The target is a bacterial acyl-CoA thioesterase.

Target sequence: MRRRVQYYETDRMGITHHSNYIRWFEEARIDFLREMGWGYDKLEEMGIMIPVTLVECKYKKSTTFADEVEITVEIEKFQGVRLCLNYQIKNDKEEVVCTGRSEHCFLNPQGKVLRLEREYPKFYQDLKKLEKEE

Starting nanobody, numbered sequentially along the chain: DVQLQASGGGSVQAGGSLRLSCVASQNLSRKYRLGWYRQVPGSQRERVALIFGKLINYAGSVEGRFTISRDNAKNSIYLQMNNLKPEDSAVYYCRAYYTHSYWGQGTQVTVSS

The structures and effects described here were all computed, and no binding was measured.

## Leu55Arg, Asn57Ser and Tyr98Ile

The first variant combined Leu55Arg and Asn57Ser in the binder's CDR2 loop with Tyr98Ile in CDR3, and its predicted affinity was much lower than the starting design's. Leu55 had rested against the target's Met36, Asp126 and Leu130. Asn57 had hydrogen-bonded to Lys122, Asp126 and the Met36 backbone, while Tyr98 lay against Thr72. The variant could not be placed reliably on the target. A charge beside greasy Met36 and Leu130 may have been costly, but the changes were not separated.

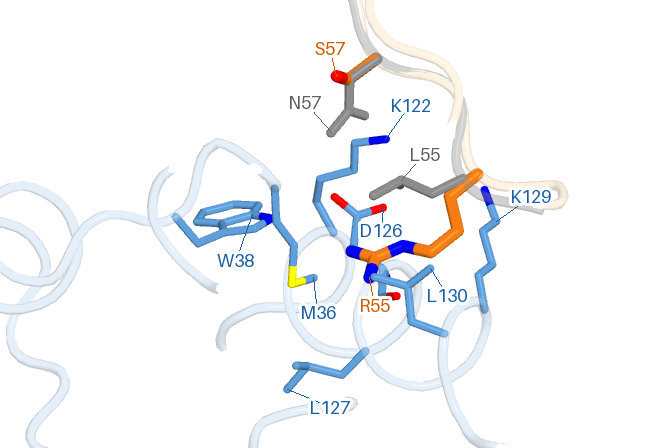
Leu55Arg and Asn57Ser overlaid on the earlier pose near Met36, Asp126 and Leu130, with old side chains gray, new ones orange and target residues blue. These views use one predicted model apiece and draw its polar contacts as dashes; only those that persist from model to model count as bonds in the text.

## Leu55Ile

Leu55Ile alone also lowered predicted affinity sharply and left the binding position uncertain. Isoleucine is as large and hydrophobic as leucine, but branches closer to the backbone. That suggests the patch around the target's Met36 and Leu130 is sensitive to shape. The starting design remained the running best.

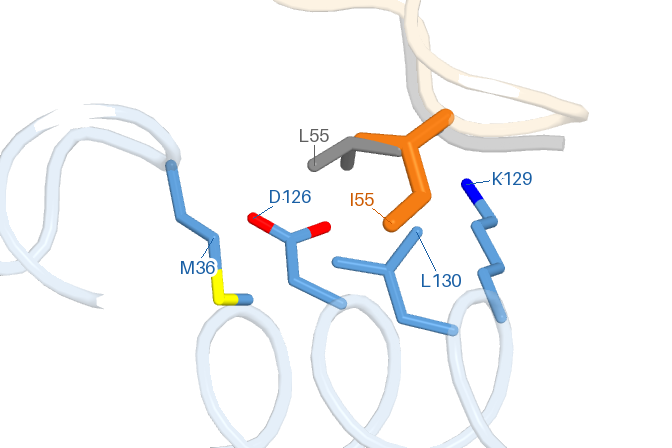
Leu55Ile superimposed on the earlier pose, beside target Met36, Asp126, Lys129 and Leu130.

## Phe52His, Gly53Arg and His100Arg

With Phe52His and Gly53Arg in CDR2 and His100Arg in CDR3, predicted affinity rose. His52 kept phenylalanine's contacts with the target's Phe32 and Leu130 and added Met36. Gly53 had made no lasting contact, whereas Arg53 formed a salt bridge with Glu74 and lay along Leu130 and Lys132. Arg100 only grazed Glu94, replacing a histidine with no steady partner.

The binder also shifted. Its Arg30 and Arg33 gained salt bridges to the target's Glu133 and Glu35, respectively, while Lys54 lost its bridge to Glu133 and Asn57 let go of Lys122 and Asp126. No one change can take the credit, and all three entered the running best.

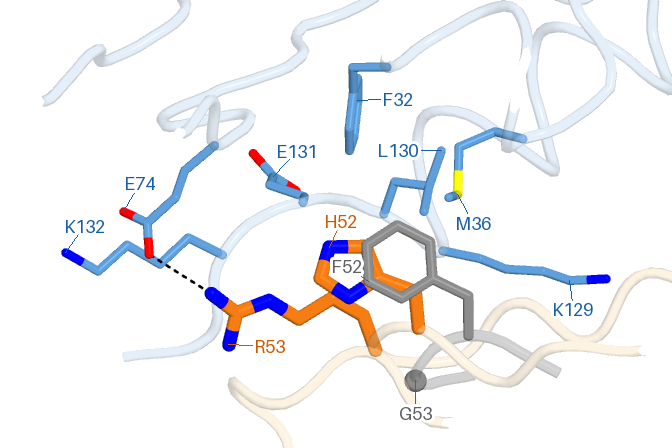
Phe52His and Gly53Arg with target Phe32, Met36, Glu74, Leu130 and Lys132.

## Asn57Leu

Asn57Leu, in CDR2, raised predicted affinity and was carried forward. The asparagine's hydrogen bond to the backbone of target Met36 gave way to leucine packing against that residue. Covering the methionine may have been worth more than a polar bond that competes with water, even though the binder's Tyr37 and Leu50 lost contact with Glu35.

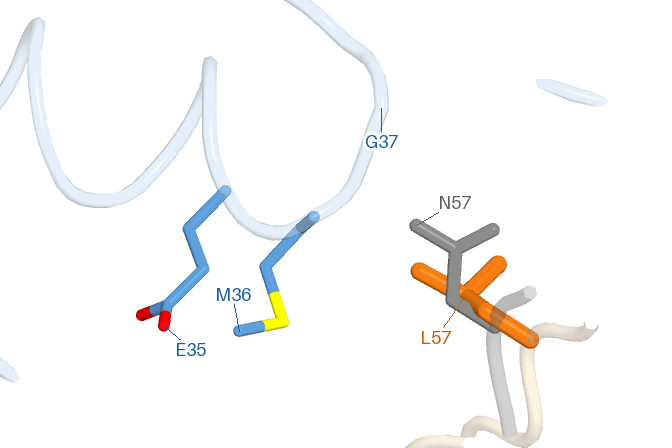
Asn57Leu next to target Glu35, Met36 and Gly37.

## Tyr97Lys

Predicted affinity was about the same with Tyr97Lys in CDR3. The tyrosine had hydrogen-bonded to the target's Glu70 and the backbone of Met1, while lysine merely brushed Glu35. Those bonds appeared dispensable, but with nothing gained, the running best kept Tyr97.

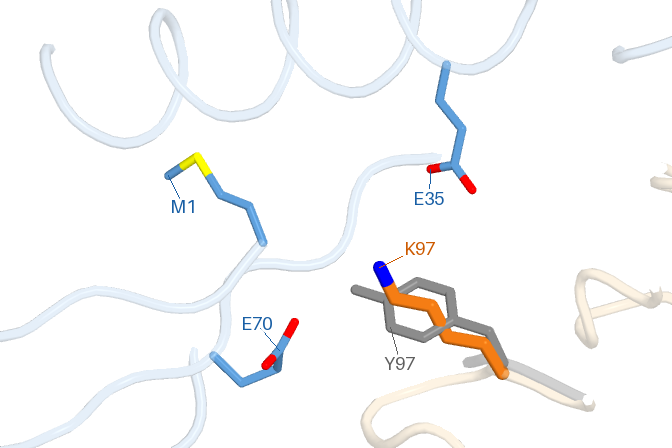
Tyr97Lys with target Met1, Glu35 and Glu70.

## Tyr98Ala

Next door, Tyr98Ala left predicted affinity essentially unchanged. Removing the ring reduced the packing against target Thr72 to a light touch, so that contact probably contributed little. Tyr98 stayed.

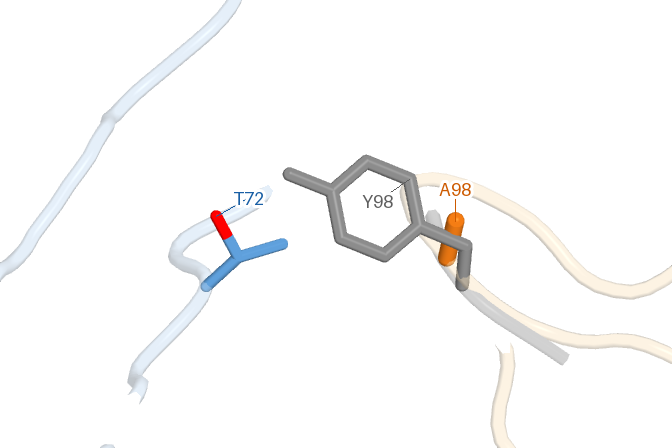
Tyr98Ala beside target Thr72.

## His52Thr, Arg53Lys and Leu55Val

A variant with His52Thr, Arg53Lys and Leu55Val, all in CDR2, had far lower predicted affinity than the running best. The original residues had together covered the target's Phe32, Met36 and Leu130, with Arg53 also bridging to Glu74. In a shifted pose, Thr52 and the Lys53 backbone hydrogen-bonded to Glu133, and Val55 leaned on Lys129 and Glu133.

The binder's framework gained polar contacts, including a salt bridge from Arg47 to target Asp126. These apparently could not make up for the smaller side chains leaving the hydrophobic patch, and the variant was dropped.

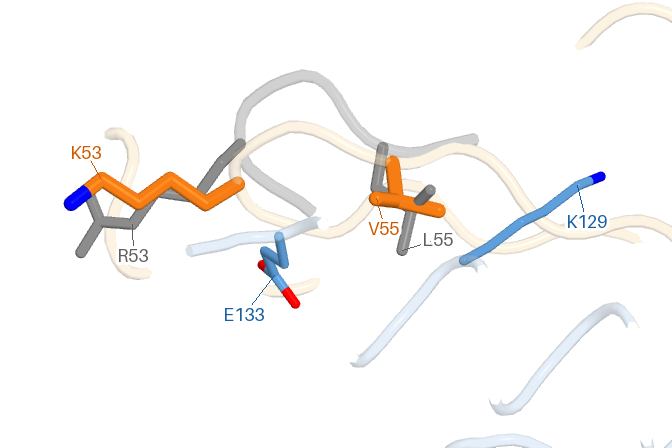
Arg53Lys and Leu55Val near target Lys129 and Glu133, with the old binder overlaid on the new pose.

## Thr99Gly

Thr99Gly in CDR3 gave higher predicted affinity and joined the running best. Threonine had rested on the target's Glu70. Glycine instead made a backbone-to-backbone hydrogen bond with Met1, and the neighboring Arg100 now packed against target Arg2. Glycine tolerates backbone angles that other residues resist, which may have let the loop settle against the start of the target chain.

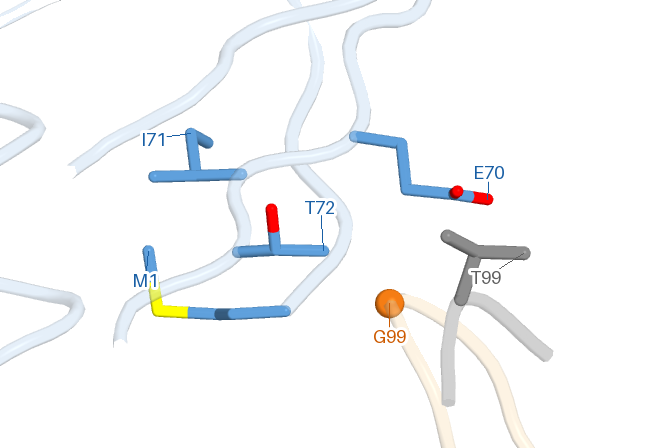
Thr99Gly with target Met1, Glu70, Ile71 and Thr72.

## Leu55Phe, Tyr97Gly and Tyr98Arg

Predicted affinity fell steeply when Leu55Phe, Tyr97Gly and Tyr98Arg were combined, and no dependable pose emerged. Leu55 had been nestled among the target's Met36, Asp126, Lys129 and Leu130, while the tyrosines touched Met1 and Thr72. Each tyrosine had been replaceable alone and position 55 had been sensitive, so phenylalanine is the likeliest cause, though it was not isolated.

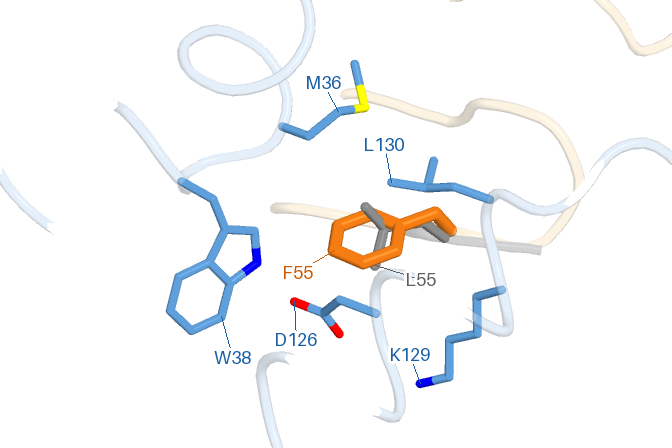
Leu55Phe mapped onto the earlier pose, among target Met36, Asp126, Lys129 and Leu130.

## Arg33Tyr, Leu55Tyr and Leu57Val

Arg33Tyr in CDR1, together with Leu55Tyr and Leu57Val, brought a large drop in predicted affinity. Arg33 had packed against the target's Phe32 and Met36 and paired with Glu35, and both leucines had touched Met36. The variant had no convincing placement. Losing the charge, crowding position 55 or shortening position 57 could each have contributed.

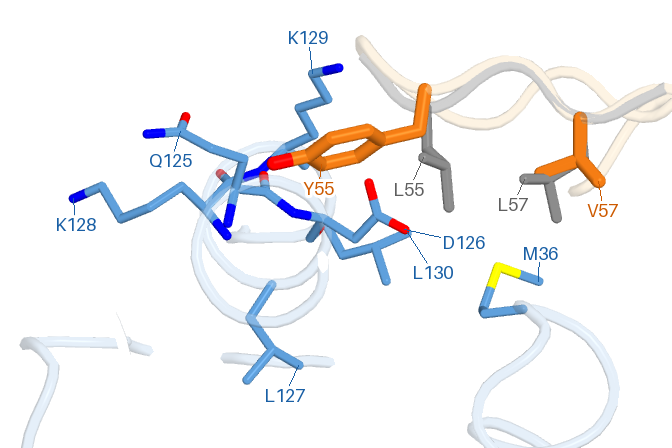
Leu55Tyr and Leu57Val overlaid on the earlier pose near target Met36, Asp126, Lys129 and Leu130.

## Leu57Glu

With Leu57Glu, predicted affinity was much lower than for the running best, and the pose became unreliable. Leucine had covered target Met36. Glutamate would be a poor partner for methionine and might be repelled by the target's nearby Glu35 and Asp126, so Leu57 was retained.

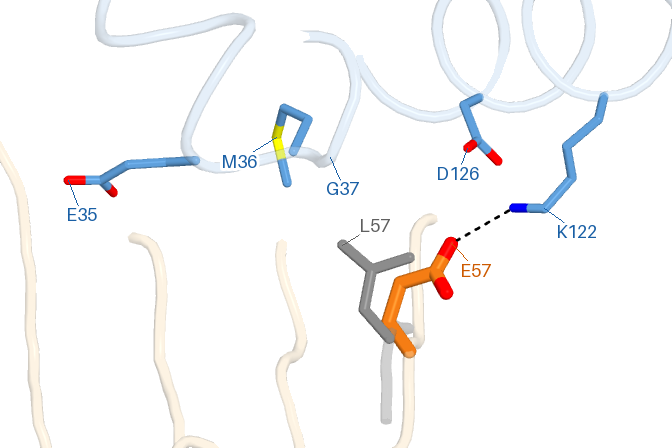
Leu57Glu with target Glu35, Met36, Lys122 and Asp126.

## Arg53Ile

Arg53Ile lowered predicted affinity. Isoleucine still touched the target's Leu130 and picked up Glu133, but the Glu74 salt bridge and the Lys132 contact disappeared. The binder's His52 also came away from Phe32. Arginine, which was kept, probably suits this spot because its long stem can pack while its charged tip reaches the glutamate.

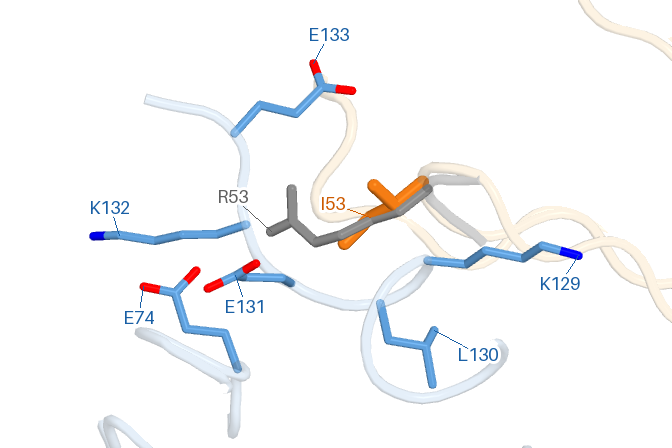
Arg53Ile among target Glu74, Leu130, Lys132 and Glu133.

## Arg30Ala

Arg30Ala in CDR1 made no real difference to predicted affinity. It removed a salt bridge to target Glu133, and alanine found no stable partner. Glu133 lies in a loop near the chain's end, where a mobile, water-exposed ion pair may be worth little. The running best kept Arg30.

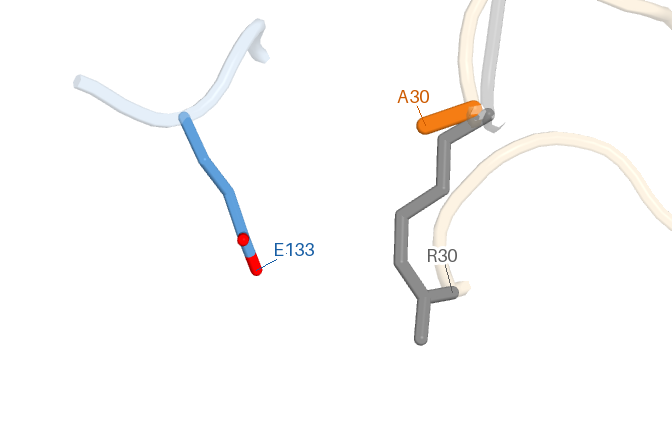
Arg30Ala and target Glu133.

## Arg33Lys

Arg33Lys preserved the positive charge, yet predicted affinity was far lower and the binder had no well-defined position. Arg33 had bridged to the target's Glu35 while lying against Phe32 and Met36. Its flat guanidinium group can both pack and donate several hydrogen bonds, a combination that lysine's compact tip probably could not reproduce.

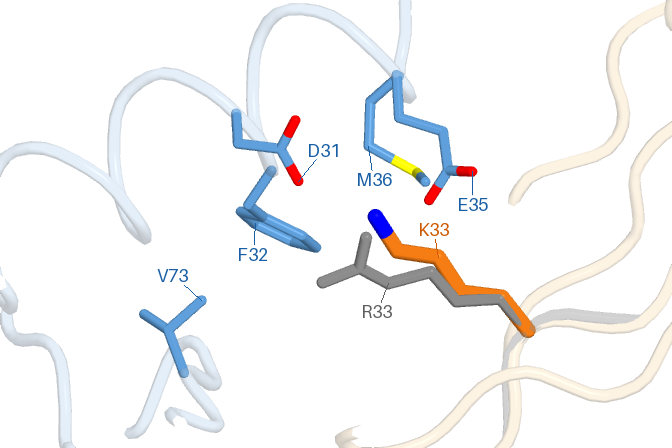
Arg33Lys superimposed on the earlier pose, near target Phe32, Glu35 and Met36.

## Leu55Trp

Leu55Trp cut predicted affinity heavily, leaving no trustworthy pose. The bulky indole may not fit where leucine sat among the target's Met36, Asp126, Lys129 and Leu130. Since isoleucine had also fared badly, this site seems to depend on leucine's particular shape.

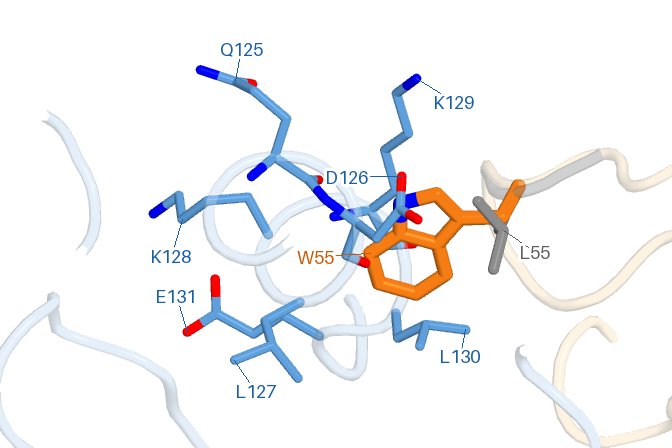
Leu55Trp mapped onto the earlier pose, beside target Asp126, Lys129 and Leu130.

## What the predictions favor

The best design overall carried Phe52His, Gly53Arg, Asn57Leu, Thr99Gly and His100Arg. Its predicted affinity was much higher than the starting nanobody's, and its interface was modelled with confidence.

Final sequence: DVQLQASGGGSVQAGGSLRLSCVASQNLSRKYRLGWYRQVPGSQRERVALIHRKLILYAGSVEGRFTISRDNAKNSIYLQMNNLKPEDSAVYYCRAYYGRSYWGQGTQVTVSS

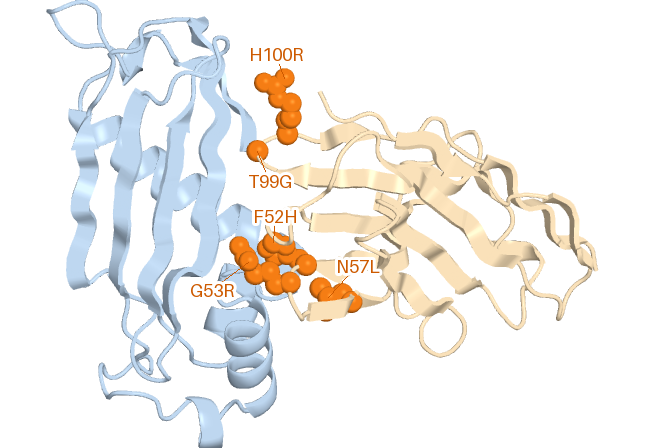
The final complex, with the target pale blue, the binder pale orange and side chains that differ from the start as orange spheres.

The predictions favor a binder that covers the target's helical patch of Phe32, Met36 and Leu130 and pairs with the glutamates around it. On the binder, that means leucine at 55, a hydrophobic side chain such as leucine at 57, arginine at 33 for Glu35 and arginine at 53 for Glu74. Leu50, His52 and the bridge from Arg95 to Glu35 belong to the same interface, though none was tested alone.

In CDR3, glycine is favored at 99, where the backbone meets target Met1. Arg100 ended up bridging to Glu70 and Glu94 despite the like charge of nearby Arg2, but its own contribution is unknown. The binder's Arg30, Tyr97 and Tyr98 each tolerated a replacement.

The changes to avoid, by these predictions, are any reshaping of Leu55, a negative charge at 57, loss of the long charged side chain at 53, and even lysine in place of Arg33.